Scientist: The target is PCF11 from Saccharomyces cerevisiae: MDHDTEVIVKDFNSILEELTFNSRPIITTLTKLAEENISCAQYFVDAIESRIEKCMPKQKLYAFYALDSICKNVGSPYTIYFSRNLFNLYKRTYLLVDNTTRTKLINMFKLWLNPNDTGLPLFEGSALEKIEQFLIKASAAALE

The starting binder is a nanobody: EVQLVESGGGLVQAGGSLRLSCVASGIPISSMFLAWYRQPPGNERDWVATIIGGYATYADSVKGRFTVSRDNAKNTLYLQMNSLEPEDTATYYCWDIRRGIWGQGTLVTVSS

Here is the predicted structure of the unmutated complex.
Amino acid sequence: MDHDTEVIVKDFNSILEELTFNSRPIITTLTKLAEENISCAQYFVDAIESRIEKCMPKQKLYAFYALDSICKNVGSPYTIYFSRNLFNLYKRTYLLVDNTTRTKLINMFKLWLNPNDTGLPLFEGSALEKIEQFLIKASAAALE
Amino acid sequence: EVQLVESGGGLVQAGGSLRLSCVASGIPISSMFLAWYRQPPGNERDWVATIIGGYATYADSVKGRFTVSRDNAKNTLYLQMNSLEPEDTATYYCWDIRRGIWGQGTLVTVSS
């Protein structure tokens, strides 16, 4: 990692650490950094995935909102990079959070399937298909 | 103790300009994550603009009309508001994102 990349990634991580609530100022700043620094994309993806894994359950949703904002507003390469681990991150988060948060995660997933009525999903179809199958099974178990 | 004091509000005609100031005390403004919010009469506070580490971002409703900036020597955050519309009428607040500290607000009234 060269010096300029280190500074930008450090700034991104410092700002991401402050995402402890649904903050439009923080999410829009992270999204702008992601848009302006495409060469750092894999590092930003790693940072957000690490945040999702490591932060308190009540804060995981806000890190997903940052993921969602970057993918919706910037798109490639983030939609490709996030697709690689999206199912595992989503499933693990869903299992750790309360029912109110699960509802918000489900609503966000529904929008990923057809985000602007274009018929084109936001993420790779195989990742979305796995999430859908997981949610179908989770819903069937709750009915028992 | 960290404090934020807004000023520069007033009555202005549609199409006019106004510059708001937010003076910070207690720490250097260069180390702060700062945002402008506004509260239209009878409504919730809405995000307007943010400045974090030299990165400025804006709500869609104000892009191209408003500019956020800092003067570190005066420890002051500015909001330059151009092409004002009656819909911009609100009490404007600066906000320290990290500490959750609000200023007292300054009223901007845009007449048609």

Where do they meet?

Colleague: On a mostly helical patch of the target, spanning I8 to L33, with F21 and S23 in a loop. The nanobody uses all three CDRs plus framework residues Y37 and W47, numbered sequentially rather than by an antibody scheme. Nothing here comes from an assay; every structure and every effect on binding is a model's prediction. Each candidate is compared with the reference, the best design so far.

Scientist: Binder T57, in CDR2, hydrogen-bonds to target T28 and rests against T28 and K32. What is the expected outcome of T57A?

Colleague: Probably much weaker binding. The candidate has no reliable docked structure. Alanine lacks both threonine's hydroxyl and its branching methyl, so it presumably leaves that spot on the helix poorly filled.

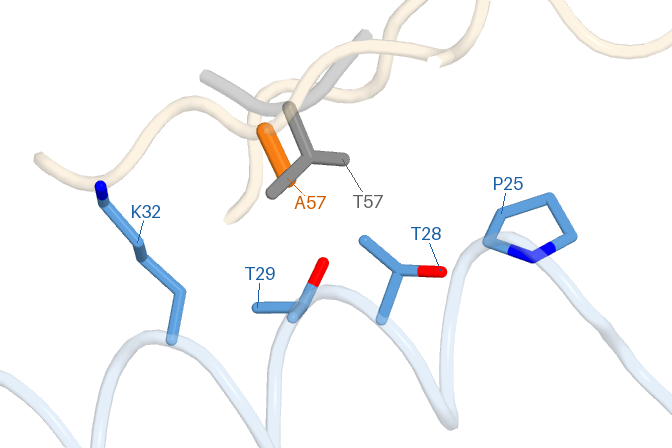
T57A beside target P25, T28, T29 and K32, with the old side chain gray, the new one orange and the target's residues blue. Here and below, any dashes link polar atoms that lie close in one sampled model; a bond that most other predictions lack is treated as absent in the text.

Scientist: Is predicted binding diminished if that same threonine becomes isoleucine, T57I?

Colleague: Yes, greatly, and again the binder cannot be placed with confidence. Isoleucine keeps the branching but is larger and has no hydroxyl, which suggests that branching alone is insufficient.

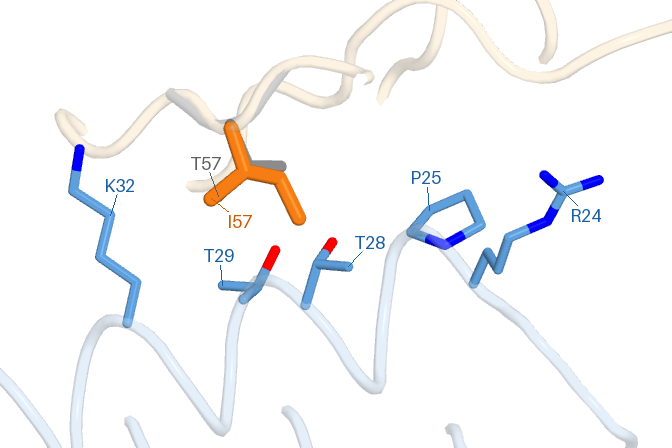
T57I laid onto the earlier design's pose, near target R24, P25, T28, T29 and K32.

Scientist: Binder I97, in CDR3, lies against target P25 and I26. What happens to binding if we go with I97P?

Colleague: It is predicted to get far weaker, with no dependable pose. Proline offers less hydrophobic reach and constrains the backbone, and either could spoil the fit.

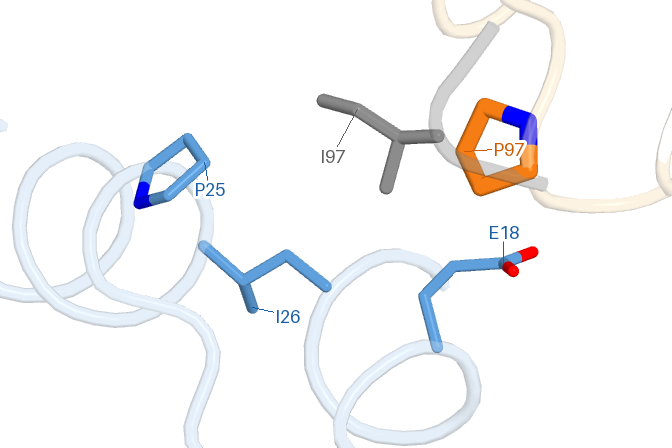
I97P with target E18, P25 and I26.

Scientist: Binder A56, in CDR2, makes a backbone hydrogen bond to target K32. Is A56I expected to increase affinity?

Colleague: Yes, an increase is expected, and this becomes the reference. The backbone bond stays, and neighboring Y55 gains contact with target I15. The new side chain adds no contact itself, so it may work indirectly, by steadying CDR2.

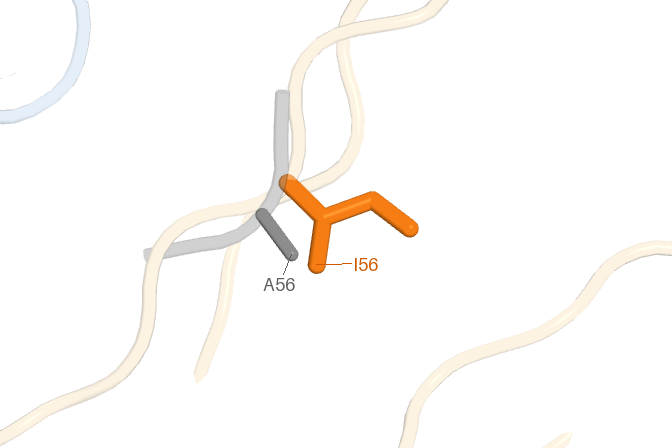
A56I, with no target residue close enough to be drawn.

Scientist: Back to binder I97, over target P25 and I26. What is the expected outcome of I97F?

Colleague: Probably a large loss of binding. Phenylalanine touches both residues, and binder T57 picks up target T28, but binder Y37 loses target P25 and Y55 loses I15. The bulky ring may push the binder slightly out of place.

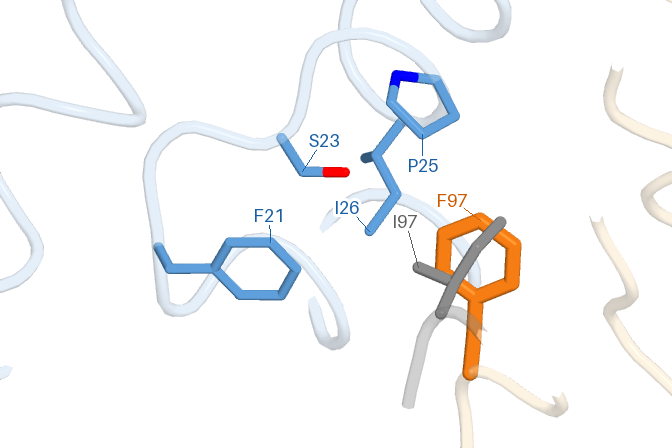
I97F with target F21, S23, P25 and I26.

Scientist: In this reference, binder T57 sits against target T29 and K32. Is predicted binding diminished in the T57N variant?

Colleague: Yes, severely, and no trustworthy complex emerges. Asparagine can form hydrogen bonds, but its flat amide has a different shape and reach, so polarity alone seems inadequate too.

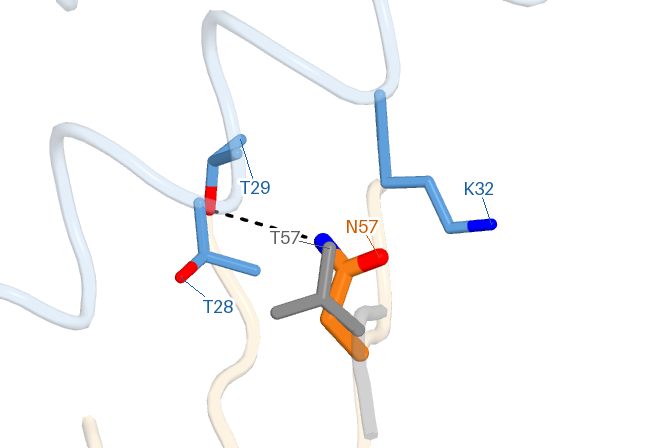
T57N with target T28, T29 and K32.

Scientist: Binder G100, in CDR3, has no consistent contact with the target. What happens if we go with G100Q?

Colleague: Predicted binding improves, and the mutation joins A56I in the reference. Glutamine reaches target F21, probably covering part of a ring that glycine, with no side chain, cannot.

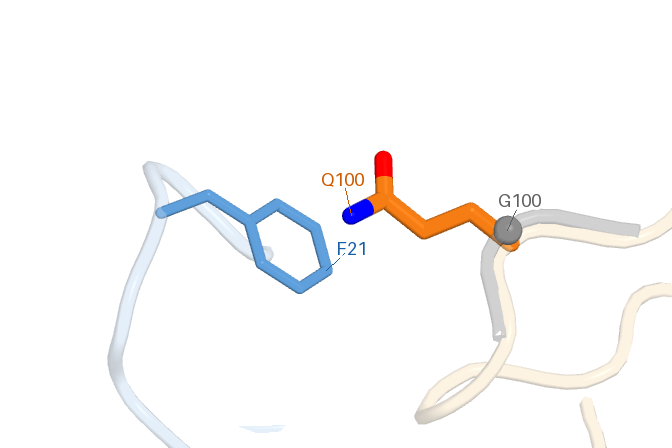
G100Q beside target F21.

Scientist: With binder Q100 now against target F21, is Q100F expected to increase affinity?

Colleague: No; little change is expected, so glutamine stays. Phenylalanine also meets F21, while binder T57 gains a hydrogen bond to target T28 and binder Y55 loses target I15. Reaching F21 appears to matter more than being aromatic.

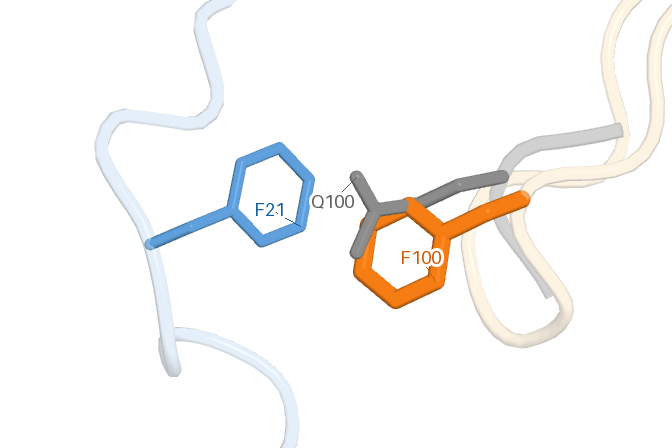
Q100F beside target F21.

Scientist: Binder T57 now contacts only target K32. What is the expected outcome of T57Y?

Colleague: Probably diminished binding. Tyrosine lies against target T29, K32 and E36 and hydrogen-bonds to E36. Those additions don't explain the loss, though the new bond may partly offset the cost of fitting a ring there.

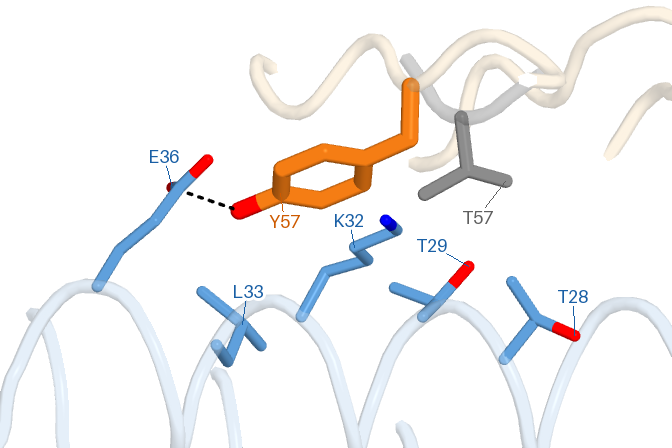
T57Y with target T28, T29, K32, L33 and E36.

Scientist: Is predicted binding diminished with T57W, replacing that same contact with target K32?

Colleague: Yes, by a lot. Tryptophan reaches target T29, K32 and E36 without a hydrogen bond. Binder I52 gains target I26, but binder A35 and Y37 come off target P25, and W47 off R24. The large ring seems to lever the framework away.

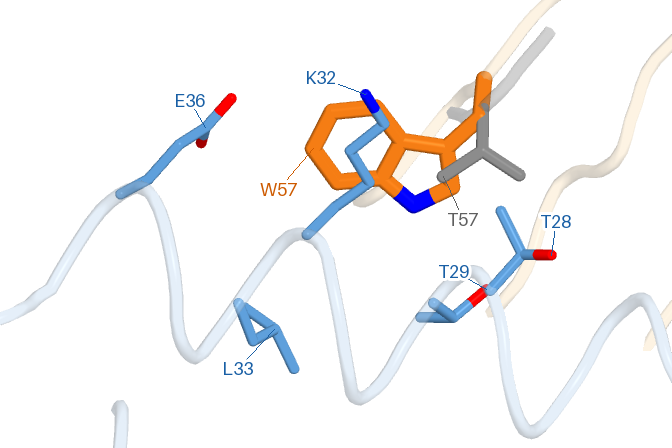
T57W with target T28, T29, K32, L33 and E36.

Scientist: And what happens to binding if T57, against target K32, takes the mutation T57L?

Colleague: It gets much weaker in the prediction. Leucine touches target T29 and K32, but binder A35, W47 and Y55 lose target P25, R24 and I15, respectively. Here too, a local gain seems to disturb the wider fit.

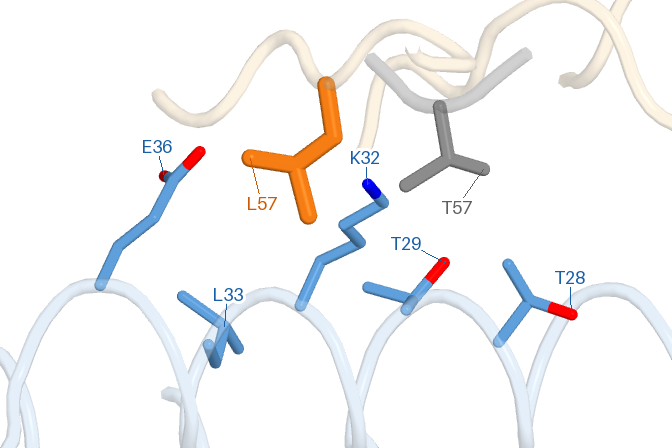
T57L with target T28, T29, K32, L33 and E36.

Scientist: Is T57S, at that same spot by target K32, expected to increase affinity?

Colleague: No; a large decrease is expected. Serine only grazes target T28, T29 and K32, and binder Y55 loses target I15. It keeps the hydroxyl and lacks just the methyl, so the site apparently needs threonine's exact shape as well as its polarity.

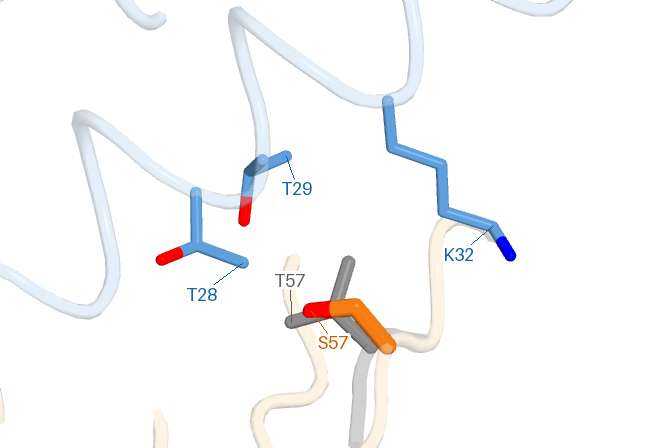
T57S with target T28, T29 and K32.

Scientist: Binder R98, in CDR3, rests on target E18 and forms a salt bridge with it in the starting design. What is the expected outcome of R98H?

Colleague: Probably greatly diminished binding. Histidine touches E18 and hydrogen-bonds to it, while binder T57 gains target T28 and Y55 loses I15. Being shorter and mostly uncharged, it is likely a poorer partner for glutamate.

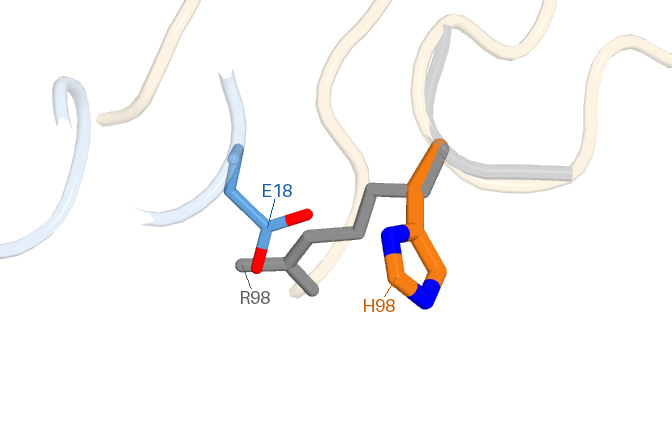
R98H beside target E18.

Scientist: Binder I97 still covers target P25 and I26. Is predicted binding diminished in the I97M variant?

Colleague: Yes, sharply. Methionine keeps I26 but misses P25. Binder T57 gains target T29, but binder A35, I52 and Q100 lose target P25, T29 and F21, respectively. Taken with proline and phenylalanine, this suggests that isoleucine's compact branched shape matters beyond its hydrophobicity.

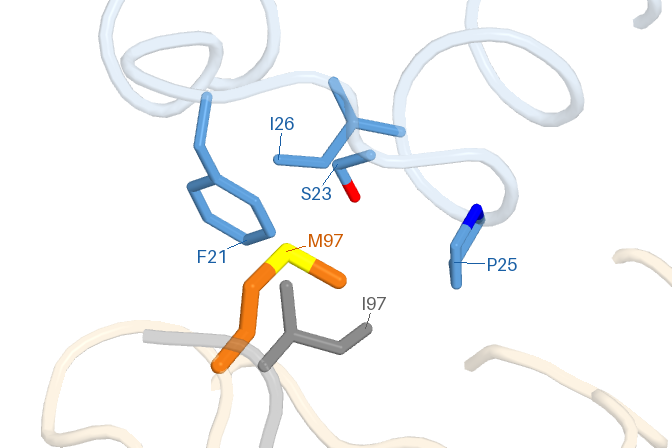
I97M with target F21, S23, P25 and I26.

Scientist: Binder G53, in CDR2, makes no lasting contact with the target. What happens if we go with G53Y?

Colleague: Binding is predicted to improve, making this the reference. Tyrosine lies across target D11, S14 and I15. A ring with a polar tip plausibly suits this mixed polar and hydrophobic face of the helix.

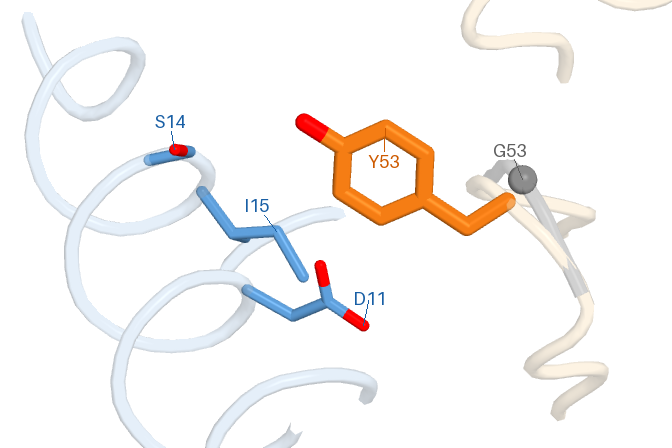
G53Y with target D11, S14 and I15.

Scientist: Binder Y55, also in CDR2, hydrogen-bonds to target D11 and contacts D11, I15 and L33. Is Y55G expected to increase affinity?

Colleague: No; a steep decrease is expected, and the docking becomes uncertain. Glycine removes the hydrogen bond and a ring spanning two target helices, and may loosen the loop as well.

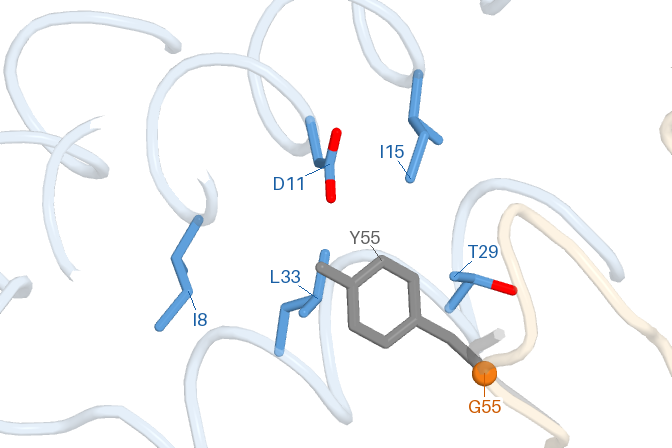
Y55G laid onto the earlier design's pose, near target I8, D11, I15, T29 and L33.

Scientist: Which design comes out best overall?

Colleague: The one carrying G53Y, A56I and G100Q. It is predicted to bind far better than the starting design, with a confidently modelled interface.

Its sequence is: EVQLVESGGGLVQAGGSLRLSCVASGIPISSMFLAWYRQPPGNERDWVATIIYGYITYADSVKGRFTVSRDNAKNTLYLQMNSLEPEDTATYYCWDIRRQIWGQGTLVTVSS

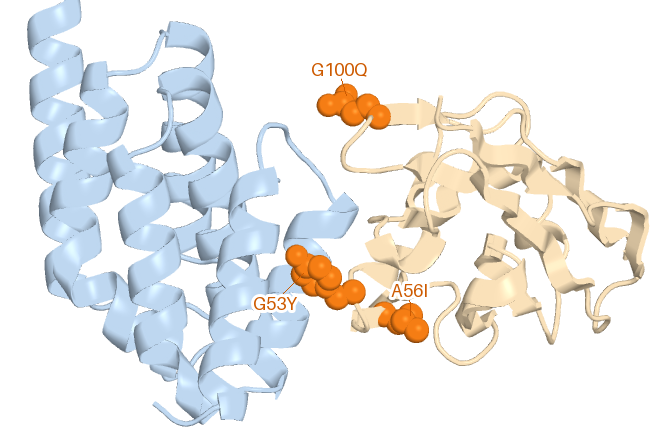
The whole final complex, target pale blue and binder pale orange, with side chains that differ from the start as orange spheres.

Scientist: So what does this target want from a binder?

Colleague: The predictions favor close hydrophobic packing around two spots. Target P25 is surrounded by binder A35, Y37, W47, T50 and I97, and target I15 by binder F33, I52, Y53 and Y55. Of those, I97 does best as isoleucine, and Y55 should keep its side chain, which also bonds to target D11. Nearby, they favor threonine at binder position 57 against target K32, and positively charged arginine at 98 for a salt bridge to target E18.

The predicted gains come from giving small residues larger side chains: tyrosine at 53 along the helix, glutamine or phenylalanine at 100 against target F21, and isoleucine at 56, perhaps supporting the loop. The predictions argue against reshaping T57 or I97, swapping R98 for histidine, or stripping Y55, and against trusting a new local contact when contacts elsewhere are lost.